Interviewer: The target is a PAS domain-containing protein from Nostoc: MVNVQARLREEYKRYQDLFEFIPNAYLVSDIQGKIQSANRASATLFNLQQRFLVNKPLVCFIAVEERQTFRCQLNQMHRSECDYMQEWILRIQPRDCEPFEAAITVAPIRDVKGNLTGLRWMVRDIHHV

The starting binder is an antibody Fv, with heavy chain (HC) and light chain (LC) each numbered sequentially: VH: QVQLQESGPGLVAPSQSLSITCTVSGFSLTDYYINWVRQPPGKGLEWLGMISYDGSTSYNSALKSRLSISKDNSKSQVFLKMNSLHTDDTARYYCARFRRHFFLYWGQGTTLTVSS VL: DIVLTQSPASLSASVGETVTITCRASGNIEYFLAWYQQKQGKSPQLLVYSADRLKDGVPSRFSGSGSGTQYSLKINSLQPEDFGSYYCQHYEDGIVTFGGGTKLEIK

Predicted starting complex, target first:
């Protein structure tokens, strides 16, 4: 009993470490795009510490001229079970630094009944060399 | 080629005002933040303030009452103004281009001496 | 505001030695730390950003590490050109902070 619980906690910590230290920028949000978790690479990419990223709407990091488009696409994902875009090419405005073109992959998180409960995001700087 | 070059008066009397100009080339001030950093002789680096691409500013709280940063995008110039100079303001003054949370490009610096 | 405390303030070492400089933050800075080298009479130069990412062109004998409030810059196999001053730097919400510096002298 106790040994099984301890091994489960160790396994959970391993998954947490993998998410945190993977070089790709990954975020998890609610269905409205409010950030619930963000790894270290995300903090670097958005130029804001992880603790300040959590609870912010992802739209805050989309360039102003593209925010309405982003909101419309997000609403369509909420209302539909259609295929998800492999990538969206959007201009990202990080905190207090220059904007960049990004490839954004979005995937739904669904419960066993198929209801949308959240979103997974992968963000990549297209011009990173 | 990204370059920053500071120019200033060199020598100023106490209680007077300072104006230092940072002239940039190879990039637009509408795209980047510019920061001012100083270094007294034999001492460490002290951040003074920054001006964002949209013109908003942030200052070192200990010096805020005496500092003003402004820019002229069309002339590619950023200006540092400091009032009520004291001998402790003697330092080398740098402008630097901020990228995310670090400084990749620095000017050579210009020396200001505050002396009677 | 975050305060950065560097140690040691000065350090003497021989060519070929390995040295470590530390930077402690007054609060969790979550890898938002950079390291600079400044040679006498020159502007600071970036070595490491985001705590452990080496700037292109910096020799691999330099490395950064750390998390939370504790960060380090390590120089393996010290070379004559490595002497000078080293600074850590943090950025948070429009405020930039520098550590007090570490002067590295070659014996």
């Amino acid at each position: 009993m106790v040994n099984v619980q301890a091994r489960l906690r160790e396994e959970y910590k391993r998954y947490q470490d993998l998410f945190e230290f993977i070089p790709n920028a990954y975020l998890v949000s609610d269905i409205q795009g409010k950030i619930q978790s963000a790894n270290r690479a995300s903090a670097t990419l958005f130029n804001l510490q992880q603790r300040f990223l959590v609870n912010k709407p992802l739209v805050c990091f989309i360039a102003v001229e593209e925010r309405q488009t982003f909101r419309c696409q997000l609403n369509q994902m909420h209302r539909s079970e259609c295929d998800y875009m492999q990538e969206w090419i959007l201009r990202i405005q990080p905190r207090d630094c220059e904007p960049f073109e990004a490839a954004i992959t979005v995937a739904p998180i669904r419960d066993v009944k198929g209801n949308l409960t959240g979103l997974r995001w992968m963000v990549r700087d297209i011009h990173h060399v | 080629q990204v370059q920053l070059q500071e120019s200033g008066p060199g020598l100023v009397a106490p209680s007077q005002s300072l104006s230092i100009t940072c002239t940039v080339s190879g990039f637009s001030l509408t795209d980047y933040y510019i920061n001012w950093v100083r270094q007294p002789p034999g001492k460490g680096l002290e951040w003074l303030g920054m001006i964002s691409y949209d013109g908003s500013t942030s200052y070192n709280s200990a010096l805020k009452s005496r500092l003003s940063i402004s820019k002229d995008n069309s002339k590619s110039q950023v200006f540092l103004k400091m009032n009520s100079l004291h001998t402790d303001d003697t330092a080398r003054y740098y402008c630097a281009r901020f990228r995310r949370h670090f400084f990749l490009y620095w000017g050579q610096g210009t020396t200001l001496t505050v002396s009677s | 505001d975050i305060v950065l405390t560097q140690s040691p303030a000065s350090l003497s070492a021989s060519v070929g030695e390995t040295v470590t400089i530390t930077c402690r933050a007054s609060g969790n800075i979550e890898y938002f730390l950079a390291w600079y080298q400044q040679k006498q009479g020159k502007s600071p130069q970036l070595l490491v950003y985001s705590a452990d990412r080496l700037k292109d062109g910096v020799p691999s004998r330099f490395s950064g590490s750390g998390s939370g409030t504790q960060y380090s810059l390590k120089i393996n196999s010290l070379q004559p050109e490595d002497f000078g001053s080293y600074y850590c730097q943090h950025y948070e919400d429009g405020i930039v902070t520098f550590g007090g510096g570490t002067k590295l002298e070659i014996k």

Where does it sit?

Designer: The LC faces the target's helical R40 and A43 and the stretch from N47 to R51, while the HC reaches N47, the acidic D96–E98 loop and D125 on a strand. All structures and all gains or losses in binding here are computed, not measured.

Interviewer: What does HC Y53W with LC Y31S/Y91I do?

Designer: Predicted affinity decreases. HC Y53 only grazes the target, but LC Y31 rests against R40 and LC Y91 hydrogen-bonds to D96. Losing those two tyrosines may be the cost, though the mutant's placement is too uncertain to tell.

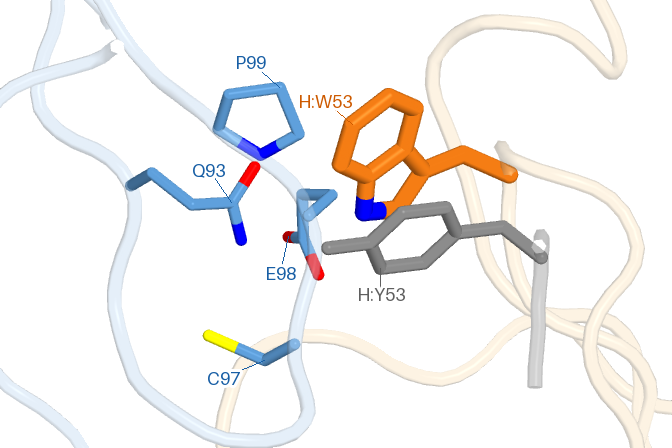
HC Y53W near target Q93 and C97–P99, with the old side chain gray, the new one orange and target residues blue. These views use one predicted model apiece and draw its polar contacts as dashes; the description keeps to bonds found in a majority of the models.

Interviewer: And LC E30D alone?

Designer: It is a poorer predicted binder, with no reliable pose. The glutamate hydrogen-bonds to the target backbone at Q50 and R51 and forms a salt bridge with R51. Aspartate, one carbon shorter, may not reach as well in this setting.

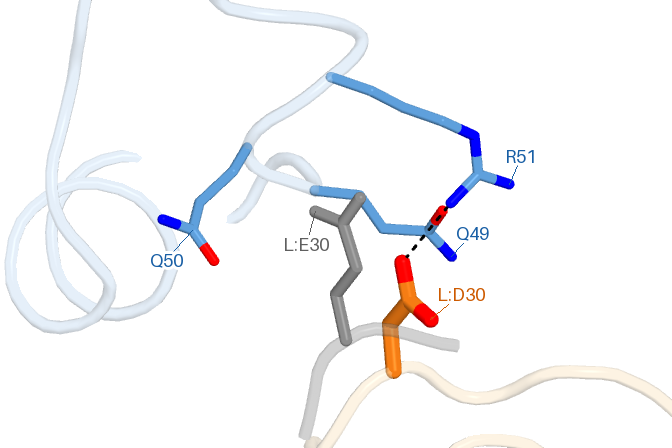
LC E30D beside target Q49, Q50 and R51.

Interviewer: What about LC H90F?

Designer: Predicted binding weakens, and the pose becomes uncertain. This CDR-L3 histidine only brushes target Q49, so its contacts don't explain the loss.

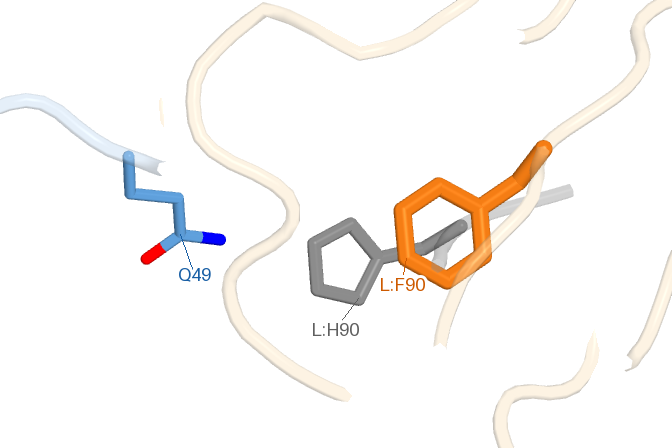
LC H90F near target Q49.

Interviewer: HC Y53S with LC F32S?

Designer: This mutant is also a poorer predicted binder. LC F32 covers target A43 and N47–Q49, which little serine probably cannot do. But HC Y53 changes too, and there is no dependable structure to inspect.

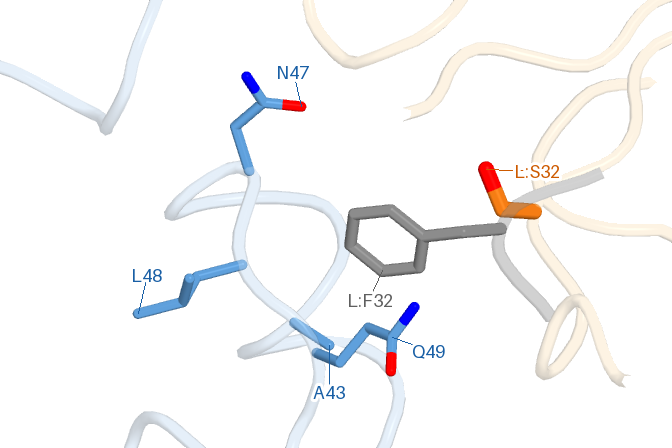
LC F32S with target A43 and N47–Q49.

Interviewer: How does HC Y33L with LC D52Y fare?

Designer: Predicted affinity drops. HC Y33 hydrogen-bonds to target D96, and LC D52 pairs with R40. The new pose is unresolved, but leucine lacks the hydroxyl and tyrosine lacks the charge those bonds need.

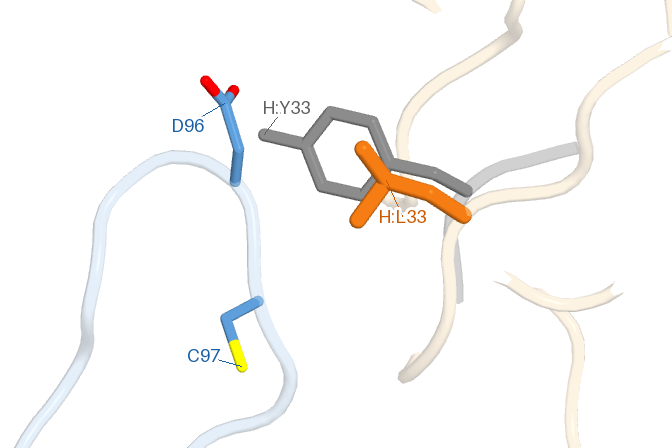
HC Y33L beside target D96 and C97.

Interviewer: Take HC R99Y with LC R53K.

Designer: Predicted affinity increases, making this the best design so far. That is surprising, since HC 99 gives up a salt bridge with target E98, and LC K53 sits near the like-charged R40. HC R100 also trades its D125 salt bridge for hydrogen bonds to the T44 and L45 backbone. That rearrangement may help, but neither mutation can take sole credit.

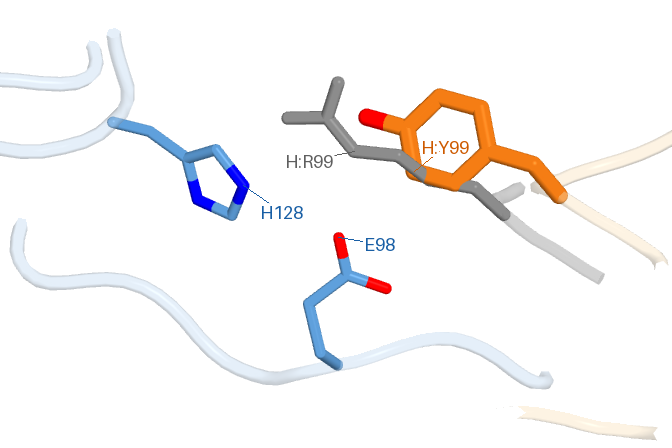
HC R99Y near target E98 and H128.

Interviewer: What does HC H101N do on that background?

Designer: It gives a better predicted binder and is carried forward. The histidine by now hardly meets target N47, whereas asparagine hydrogen-bonds to it, as does the neighbouring HC R100 backbone. A compact amide, able to donate and accept hydrogen bonds, seems to suit this spot.

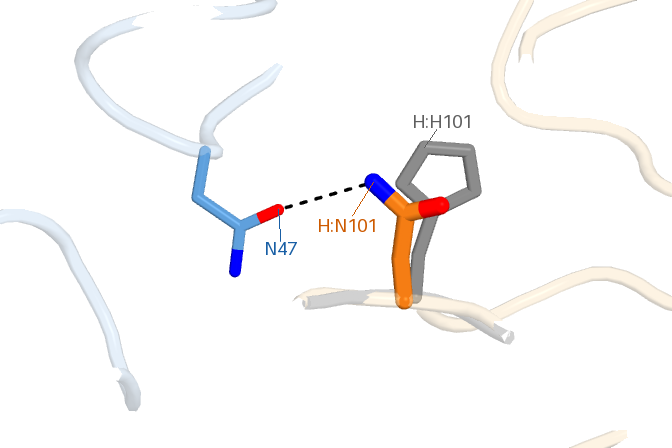
HC H101N beside target N47.

Interviewer: And HC R100K/N101D with LC D52L?

Designer: Predicted affinity falls sharply, and no trustworthy pose emerges. Lysine offers fewer donors than arginine for the target's T44 and L45 backbone, aspartate cannot donate to N47, and leucine cannot pair with R40. Any of these could contribute.

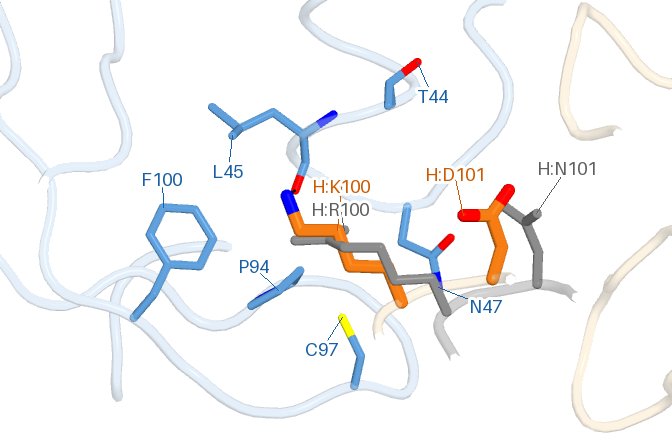
HC R100K/N101D with target T44, L45, N47 and C97.

Interviewer: What happens with LC E30D/F32I/G94R?

Designer: This is a better predicted binder and becomes the best design so far. The pose shifts. LC D30 loses the R51 salt bridge but keeps a bond to the Q50 backbone, LC I32 settles against A43, T44 and N47, and LC R94 lies against the acidic D96. HC Y53 also gains contact with P99. E30D alone was unfavorable earlier, so its effect appears to depend on its surroundings.

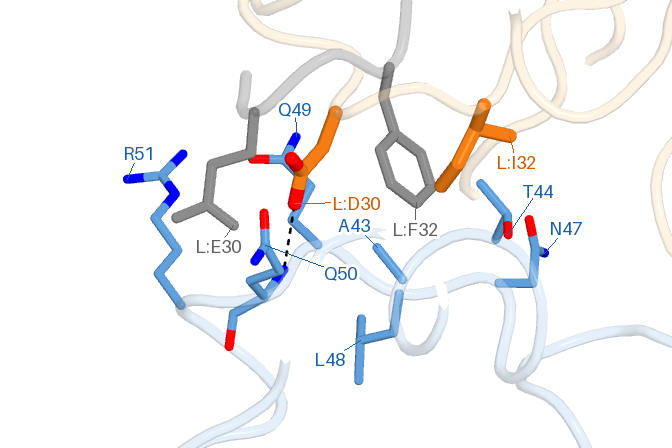
LC E30D/F32I with target A43, T44 and N47–R51.

Interviewer: How about HC N101I with LC D30N/Y49E?

Designer: It is a much poorer predicted binder. HC I101 still touches target N47 but cannot make asparagine's hydrogen bonds to it and the T44 backbone. LC N30 loses the Q50 bond, and LC E49 drops the tyrosine's contact with V129. Three parts of the interface erode together.

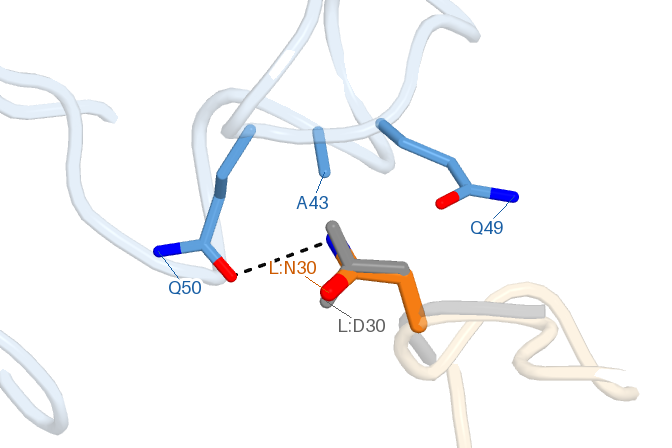
LC D30N near target A43, Q49 and Q50.

Interviewer: HC Y99R/F102Y with LC D52T?

Designer: Predicted affinity decreases steeply. HC R99 gains a salt bridge with target D125, but the contacts that HC Y99 and F102 made with V129 disappear, as does LC D52's pairing with R40. The new charge pair apparently cannot compensate.

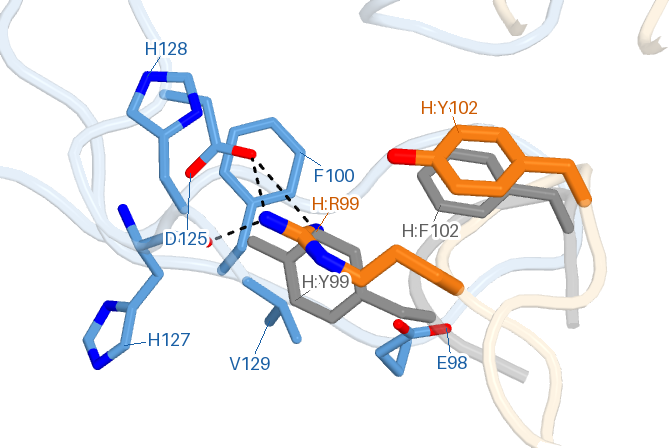
HC Y99R/F102Y with target D125 and H127–V129.

Interviewer: What of HC Y33N with LC L54Y/K55F?

Designer: Again, predicted binding is far weaker. HC Y33 lay along target D96–E98 and bonded to the D96 backbone, while the shorter asparagine just skims E98. LC 54 makes no lasting contact either way, but LC F55 loses the lysine's contact with V129, and LC Y49 and D56 let go of that residue too.

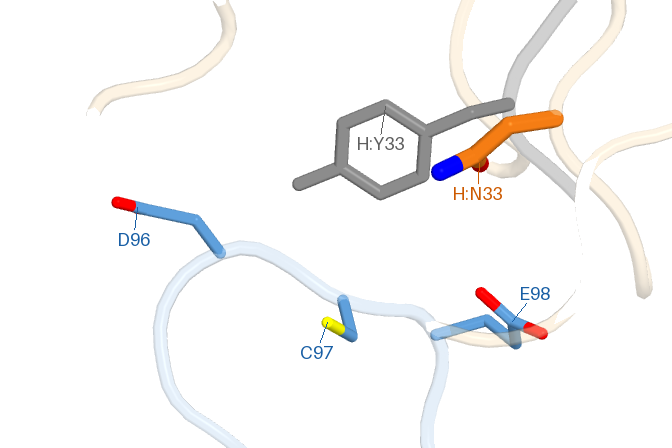
HC Y33N beside target D96, C97 and E98.

Interviewer: And HC R100Y with LC D52Q?

Designer: The mutant is a far poorer predicted binder and cannot be placed with confidence. In the best design so far, HC R100 bonds to the target's T44 backbone, lies against L45 and F100, and pairs with D125. Neutral replacements rule out both that salt bridge and the one from LC D52 to R40.

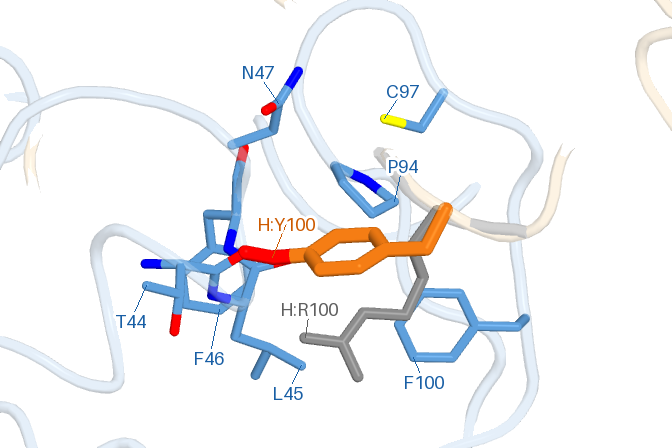
HC R100Y with target T44, L45, N47 and F100.

Interviewer: What does LC D30E/Y31F/I32F give?

Designer: Predicted affinity decreases. The pose shifts, and LC E30 and F32 recover their original contacts, including the R51 salt bridge. However, LC F31 lacks the hydroxyl that bonded to target E20, and HC Y33 and Y53 lose contact with C97 and E98, respectively. Those losses may outweigh the recovery.

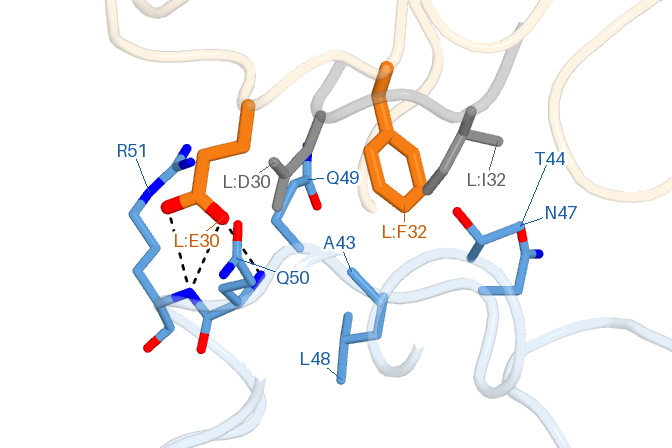
LC D30E/I32F with target A43, T44 and N47–R51.

Interviewer: What about HC D31E/F98M?

Designer: Predicted affinity increases, so both mutations are kept. These CDR-H1 and CDR-H3 positions have only glancing contact with target E98, before and after, so the contacts leave the gain unexplained.

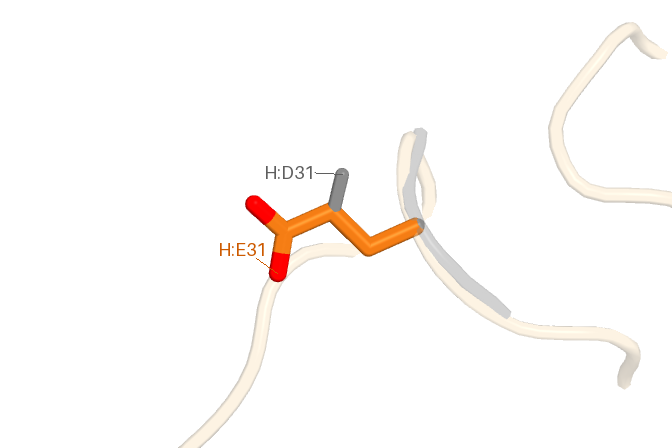
HC D31E, with no target residue close enough to be drawn.

Interviewer: HC S52L with LC D93N?

Designer: Predicted affinity is essentially unchanged, and the mutations are not kept. LC N93 removes a negative charge near target D96, which looks helpful, while HC 52 stays clear of the target. Small gains elsewhere bring no net benefit.

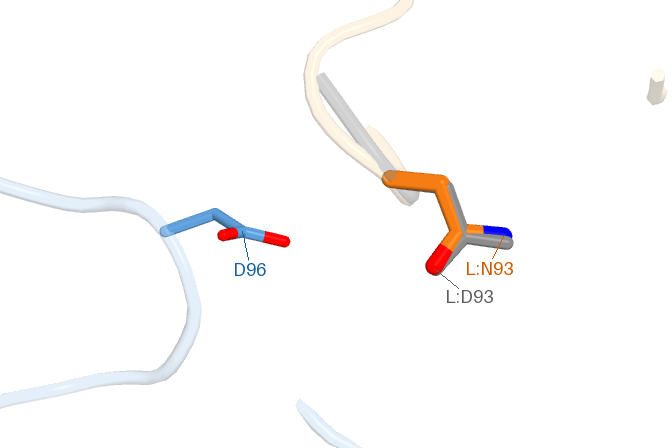
LC D93N near target D96.

Interviewer: And HC Y99R/F102Y with LC D30E?

Designer: This is a much poorer predicted binder. HC R99 and LC E30 gain salt bridges with target D125 and R51, and HC Y102 keeps contact with V129. LC D56 loses its backbone hydrogen bond to V129, but the contacts hardly account for so large a drop.

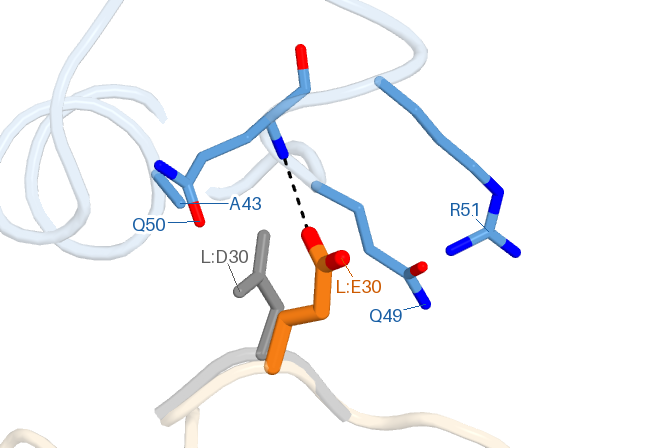
LC D30E beside target A43 and Q49–R51.

Interviewer: Which design comes out best overall?

Designer: The one carrying HC D31E/F98M/R99Y/H101N and LC E30D/F32I/R53K/G94R. It is a far better predicted binder than the start, with a confidently modelled interface: VH: QVQLQESGPGLVAPSQSLSITCTVSGFSLTEYYINWVRQPPGKGLEWLGMISYDGSTSYNSALKSRLSISKDNSKSQVFLKMNSLHTDDTARYYCARMYRNFFLYWGQGTTLTVSS VL: DIVLTQSPASLSASVGETVTITCRASGNIDYILAWYQQKQGKSPQLLVYSADKLKDGVPSRFSGSGSGTQYSLKINSLQPEDFGSYYCQHYEDRIVTFGGGTKLEIK

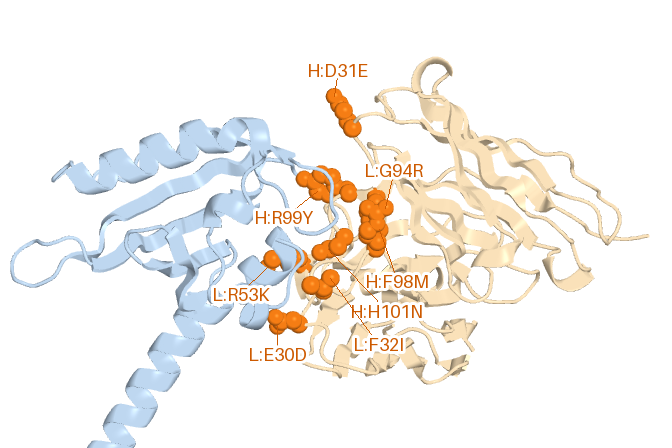
The final complex, with the target pale blue, the binder pale orange and side chains that differ from the start as orange spheres.

Interviewer: So what does this target want from a binder?

Designer: The predictions favor a small amide at HC 101 for target N47 and the T44 backbone, the only gain traced to a single mutation. They also favor arginine at HC 100 for D125 and aspartate at LC 52 for R40. Every mutant replacing either has lower predicted affinity, though always alongside other changes.

The target's D96–P99 loop is met by tyrosines at HC 33, HC 53 and LC 91, plus arginine at LC 94. Its V129 is surrounded by HC Y99, F102 and L104 and LC Y49, K55 and D56, mostly aromatic or aliphatic surfaces. Along R40 to Q50, the preferred combination is a short acid at LC 30, tyrosine at LC 31 and branched, hydrophobic isoleucine at LC 32.

The predictions argue against stripping the contact tyrosines, placing phenylalanine at LC 90, or pairing HC R99 with Y102. They also caution against chasing salt bridges, since several mutants gain one and still lose predicted affinity.